Design review of a minibinder against alkylmercury lyase

The target is alkylmercury lyase from Clostridiaceae.

Target sequence: MNTIAKDLNVKNKCEYYTKEDNILRKAIMNFVIDNKKPFHIEKDLSLLEVDLNIESINESLENLKQNNGFVLNENNEAIFVYPVSALPTNHLVTLEDGRKFNAMCAIDAMGTAFTFNQNIEVKSKCSNTNTEISVEIVDGEIKNYSPSDLHVLHVDLNKYTDWGKNC

Starting binder sequence: NPRYRLILLTVSEKVFEAVKDFKDSLDVDDFTARRESLGDKGRVMYIVIFRDLTEDDLVRVVDFLRDNFGIEAEFN

Computed backbone of the complex, before any changes:
Amino acid sequence: MNTIAKDLNVKNKCEYYTKEDNILRKAIMNFVIDNKKPFHIEKDLSLLEVDLNIESINESLENLKQNNGFVLNENNEAIFVYPVSALPTNHLVTLEDGRKFNAMCAIDAMGTAFTFNQNIEVKSKCSNTNTEISVEIVDGEIKNYSPSDLHVLHVDLNKYTDWGKNC
Amino acid sequence: NPRYRLILLTVSEKVFEAVKDFKDSLDVDDFTARRESLGDKGRVMYIVIFRDLTEDDLVRVVDFLRDNFGIEAEFN
């Protein structure tokens, strides 16, 4: 049985991503978190701390680009590296190591405990109701939350036609 | 035909059981329902994941939760 954080981390189950792709994607997420800015897929590549050779990096970067591993702006900068956002959001994650970042939604935020293999705190605000929630994830499980009547309902509007159930 | 993913986290056993019963009226194969104990505080978190909903079934689930429990969906 998976931890809650693992079950909430849906992007790791994308059938198009190899192990190298996920290593690279995590390195890009760490870049965005550490530098508080988008990752430029050409100019910032040499700055990544990743245990892959350059051929694997280039292959994985292209595969991620082709398979929605990140969203680029007009300047070839990854502004979203799911579930991490380089742009402000209503969903703040605090990692046990002290780093903080914006997630793309509350559910994605909770899944980052699995992504980074760390305890986390999530503080999130619903854009529709302005309801604020707080969730603490320890060892991949929810250990505390507020408010006392917590409900989080999230719908992924990924409208890829007839692409199957994965991704 | 697009397919949709819906995730519900709730502390309400009533909501959780109602969604599980409602699921029987849907044509879905990829459905997860879990209970998670929250340590020694005696509290339980309930998780429901639909991974492959048609648009019609998505609307039915969203409407069910709103109409019966006042739970509003966030769309992304």

All structures and binding effects described here are computed predictions, not measurements.

The I7M, L9F design is compared with the parent sequence, initially the starting binder. Its predicted binding is worse. Both positions lie in the binder's first strand and keep their backbone hydrogen bonds to target H154 and V152. However, M7 loses isoleucine's contact with target L8, and F9 trades packing on target I107 and V152 for I142. Either replacement could be responsible.

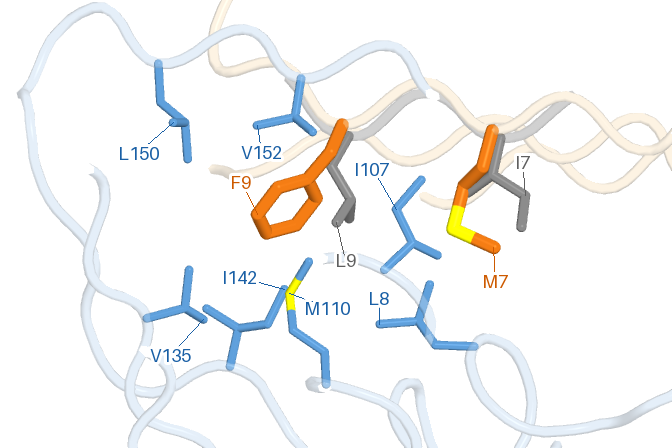
L9F and I7M near target L8, I107, M110 and I142, with old side chains gray, new ones orange and target residues blue. Dashes in these pictures mark polar contacts in a single prediction; the text goes by what most predictions agree on, which may be fewer bonds.

The binder is changed by L9F and R34E, and the expected result is weaker binding. F9 touches a wider hydrophobic patch here, including target I4, I142 and L150. In the second strand, R34 had formed a salt bridge with target D7 and a hydrogen bond to the backbone of target N2. E34 loses both and puts a negative charge beside D7, a plausible cost, though the phenylalanine may contribute too.

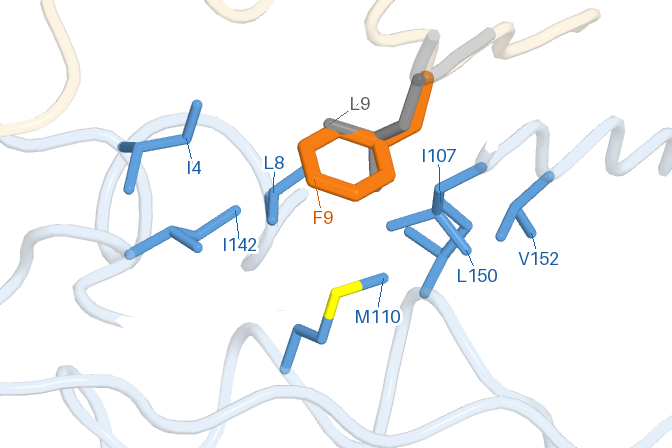
L9F among target I4, M110, I142, L150 and V152.

For R5F with I71T, predicted binding worsens sharply. No reliable complex emerges, so the new contacts are unknown. In the parent sequence, R5 forms a salt bridge with target D156, and the loop residue I71 rests against target H151 and L153. The replacements remove a charge from one site and hydrophobic surface from the other, and their effects cannot be separated.

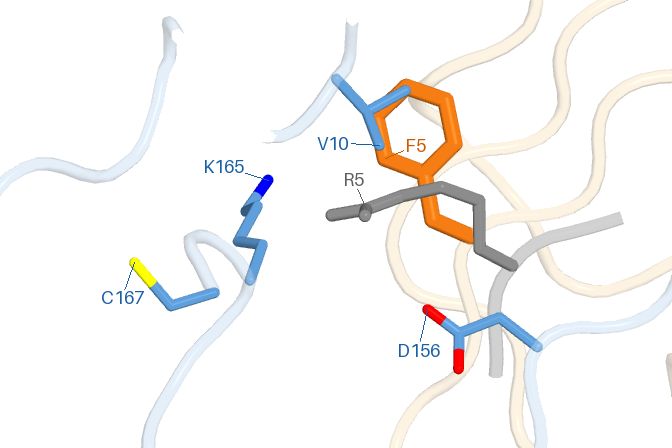
R5F overlaid on the parent sequence's pose, near target V10 and D156.

The binder with Y4F and L58A roughly matches the parent sequence in predicted binding. Y4 only grazes the target, whereas F4 settles against target V155 and L157. In the second helix, shortening L58 to alanine gives up its contact with V155. The gain and loss may cancel, or both may be minor.

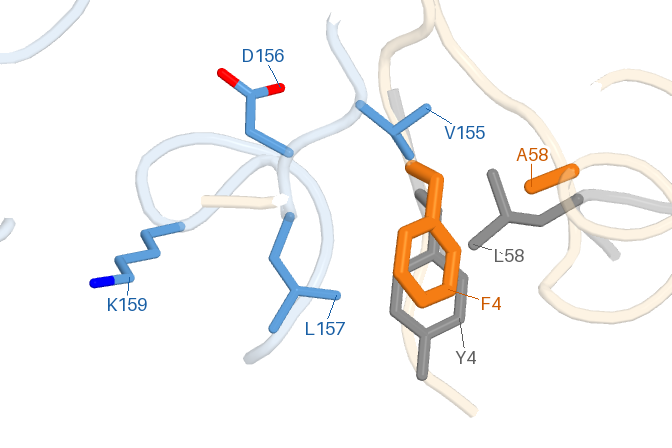
Y4F and L58A near target V155 and L157.

Under R43M and E72T, computed affinity goes down. Both are loop positions. M43 still lies against target Y145 but lacks the hydrogen bond that arginine made to target N144. Position 72 scarcely reaches the target as either residue, which makes the lost polar contact the more visible explanation.

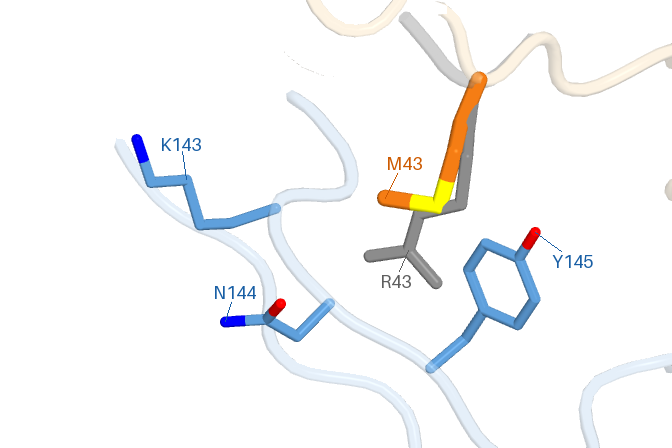
R43M beside target N144 and Y145.

With Y4W and I7T, the binder likely ranks above the parent sequence. The large indole of W4 spreads over target V155, D156 and L157, where tyrosine made little contact. T7 loses target L8 but retains I107 and the backbone bond to target H154, and its branched side chain suits a strand. The added packing may explain the gain, although neither replacement is tested alone. This design becomes the parent sequence.

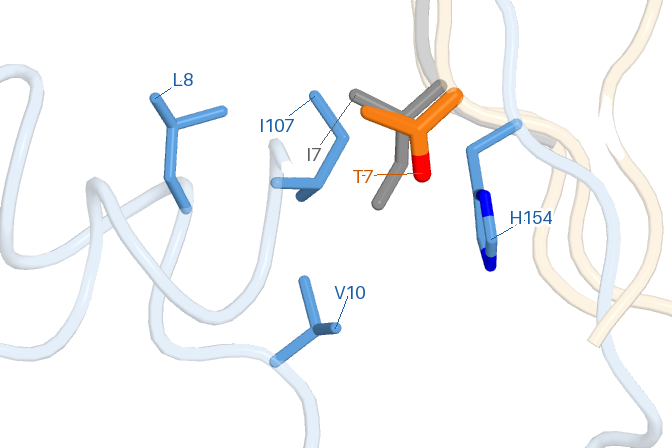
I7T near target L8, I107 and H154.

The R3A, L6F design is judged equivalent to the parent sequence in predicted binding. Position 3, in a loop, bonds to target N158 through its backbone, which alanine does as readily as arginine. F6 keeps leucine's contact with target L153 but loses V155. Neither replacement is carried forward.

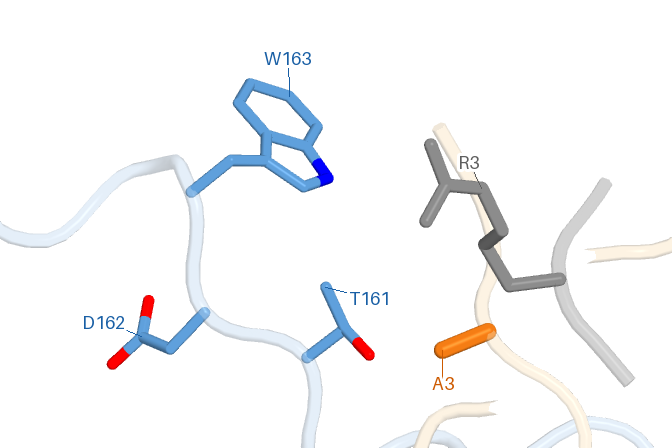
R3A near target T161 and D162.

Introducing E36Y and I47T brings a large enhancement in predicted binding. In the second strand, E36 had placed its negative charge near target E141. Y36 removes that likely repulsion, keeps the contact with target I4, and both packs against and hydrogen-bonds to target D7. In the third strand, T47 touches I4 as isoleucine did. The contacts point toward position 36, but the gain belongs to the pair, and both enter the parent sequence.

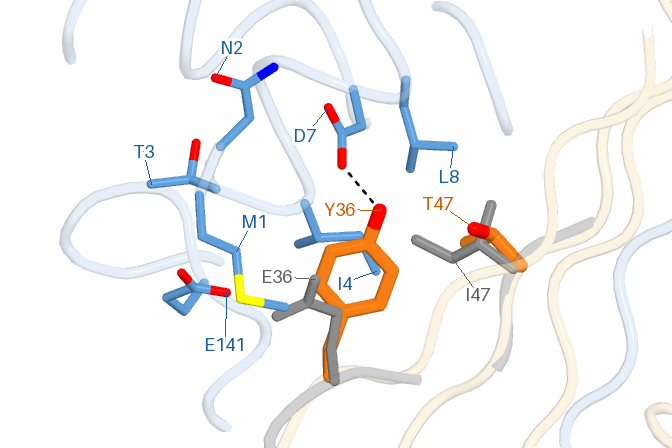
E36Y and I47T near target I4, D7 and E141.

With P2L and T7L, expected binding falls steeply. The complex cannot be placed with confidence, so there are no new contacts to explain the drop. P2 had only brushed the target, while T7 sat in the paired strand against target I107. Leucine may fit that site poorly, or losing proline may loosen the binder's N-terminus.

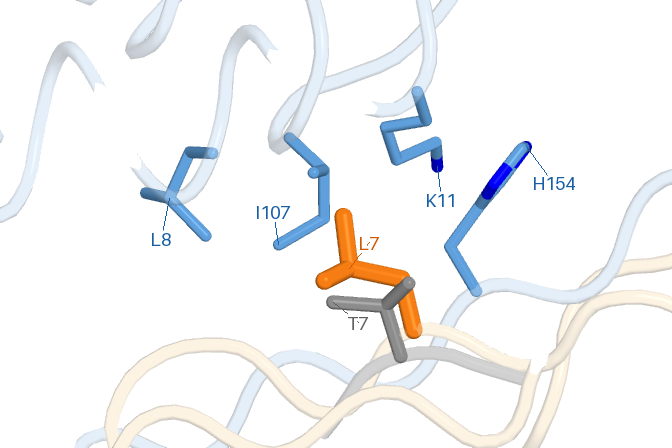
T7L overlaid on the parent sequence's pose, near target I107 and H154.

The binder with R5N and L58K performs about as well as the parent sequence in the predictions. N5 gives up the salt bridge with target D156 but keeps the backbone bond, touches target N158 and removes a positive charge near target K11. K58 still contacts target V155, presumably through its aliphatic stem. The salt bridge thus appears dispensable in this setting.

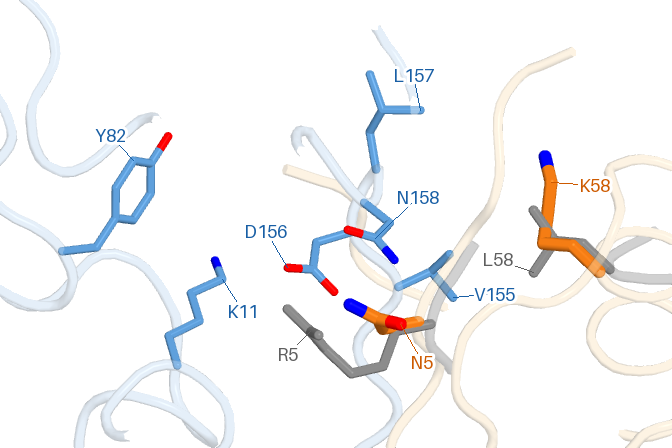
R5N and L58K near target K11, V155, D156 and N158.

Under I71A and E74I, modelled affinity drops. Both lie in the binder's C-terminal loop. A71 no longer holds contact with target H151 and L153. E74 had packed against target C126 and hydrogen-bonded to the backbones of target S127, L153 and V155, while I74 makes only glancing contacts. The loss of backbone bonds suggests that this segment no longer seats properly.

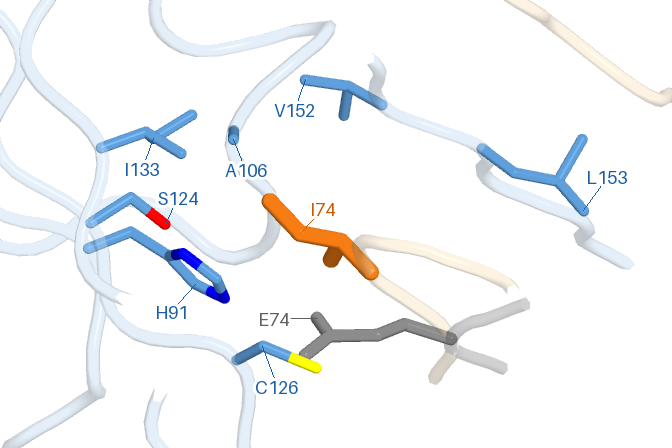
E74I near target C126, V152 and L153.

With L58F and F75Y, the binder likely ranks alongside the parent sequence. The helix residue and the loop residue both touch target V155 before and after replacement. Elsewhere, binder W4 and N76 lose their contacts with V155, while binder R5 gains a hydrogen bond to target N158. The extra bulk seems to be accommodated without benefit.

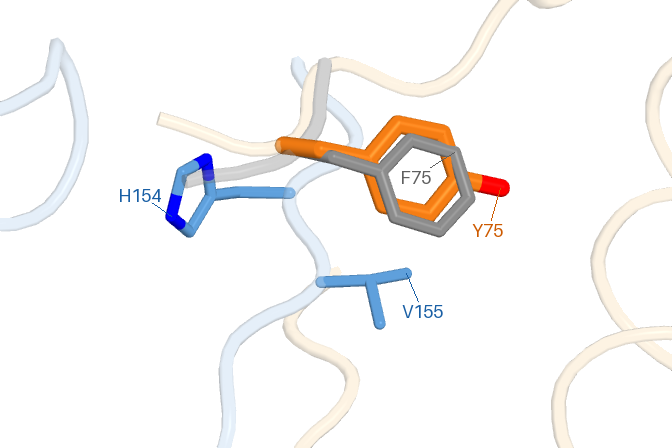
F75Y beside target H154 and V155.

The L9W, F75M design is set against the parent sequence, and its predicted binding is far worse. M75 preserves the contact with target V155. W9 reaches target I4, L8 and I107 but stops packing on V152, while binder T47 loses target I4 and binder M45 loses target Y145. The indole may crowd the site and displace its neighbours, which would fit the declines in both L9F designs.

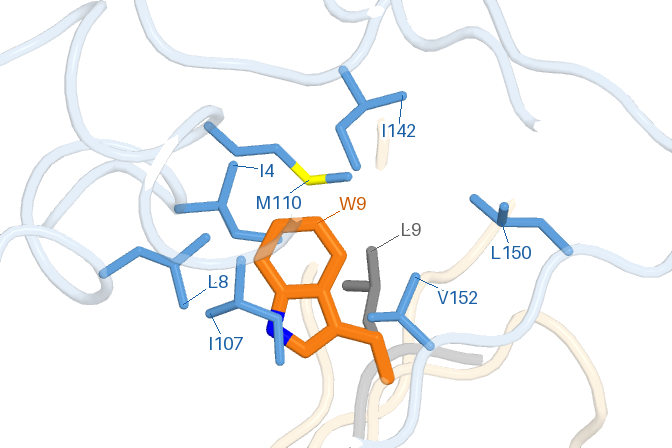
L9W among target I4, L8, I107, M110 and I142.

The binder is changed by R43M and L65Y, and predicted binding is impaired. R43 had hydrogen-bonded to the backbone of target K143, whereas M43 only packs on target Y145. In the second helix, Y65 touches target L153 just as leucine did. Both R43M designs lose a hydrogen bond and fare worse, which suggests that arginine matters, though each carries a second replacement.

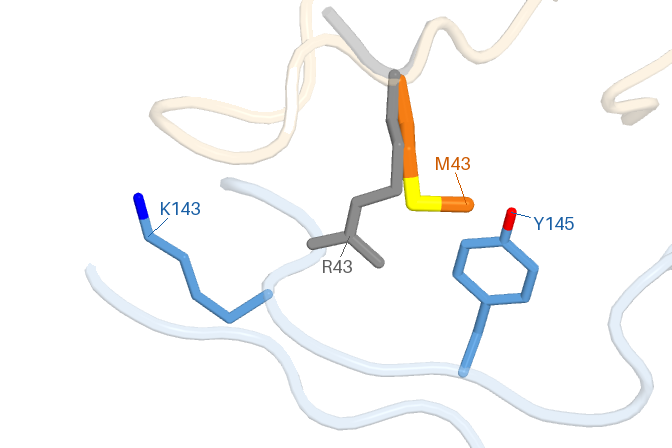
R43M beside target K143 and Y145.

For R3Y with Y36F, predicted binding holds. Y3 keeps the contacts with target N158 and T161 and exchanges a bond to target D162 for one to K159. F36 still packs on target I4 and D7 and adds T3. It cannot hydrogen-bond to D7, but binder T47 now does. The tyrosine hydroxyl therefore looks optional, perhaps because a neighbour can substitute.

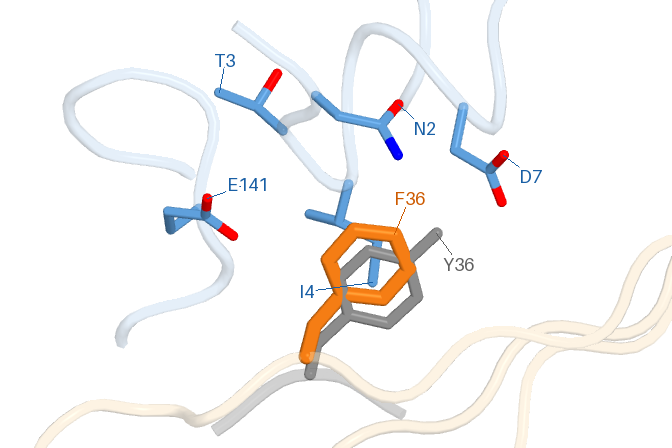
Y36F near target T3, I4 and D7.

The binder with W4Y and R5E is predicted to roughly match the parent sequence. Y4 contacts target L157 and K159 but lacks tryptophan's packing on V155 and D156. E5 keeps the backbone bond to target D156 while turning the salt bridge into a like-charge pairing, and it removes the positive charge near target K11. The contacts do not fully explain why this costs so little, and they caution against crediting W4 alone for the earlier gain.

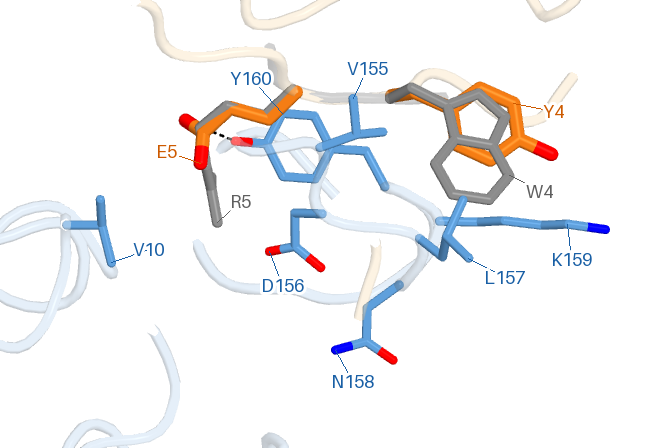
R5E and W4Y near target D156, L157 and K159.

The best design overall carries Y4W, I7T, E36Y and I47T. It has a confidently modelled interface and is predicted to bind far better than the starting binder.

Final binder sequence: NPRWRLTLLTVSEKVFEAVKDFKDSLDVDDFTARRYSLGDKGRVMYTVIFRDLTEDDLVRVVDFLRDNFGIEAEFN

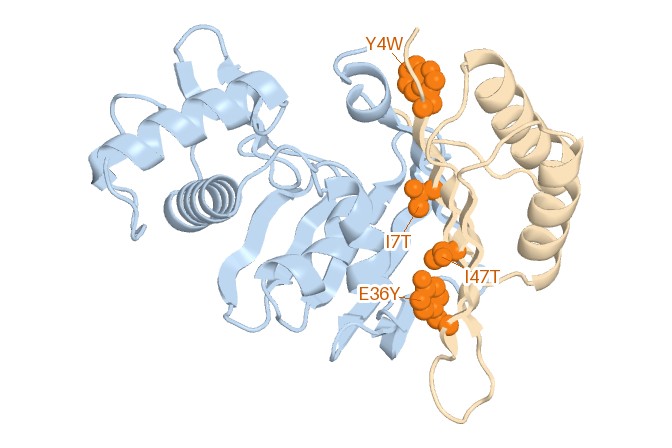
The final complex, with the target pale blue, the binder pale orange and the replaced side chains as orange spheres.

The predictions favor a binder whose backbone pairs with the target from L150 to N158, through binder positions 3, 5, 7, 9 and 11, supported by positions 74 and 76. Along the first strand, they favor an aromatic residue at 4, threonine at 7 and leucine at 9 against target M110, I142 and V152. They also favor an uncharged aromatic ring at 36 over target I4 and D7, accompanied by T47. Binder R34, R43, I71 and E74 appear worth keeping, for the salt bridge with target D7, the hydrogen bond near target K143, the packing on target L153 and the seating of the C-terminal loop, respectively. Positions 3 and 58 tolerate varied side chains, and position 5 accepts several polar ones.

The predictions argue against aromatic bulk at 9, acidic residues at 34 or 36, methionine at 43, smaller side chains at 71, and methionine or leucine at 7. Every design changes two positions together, so each single-position preference remains an inference.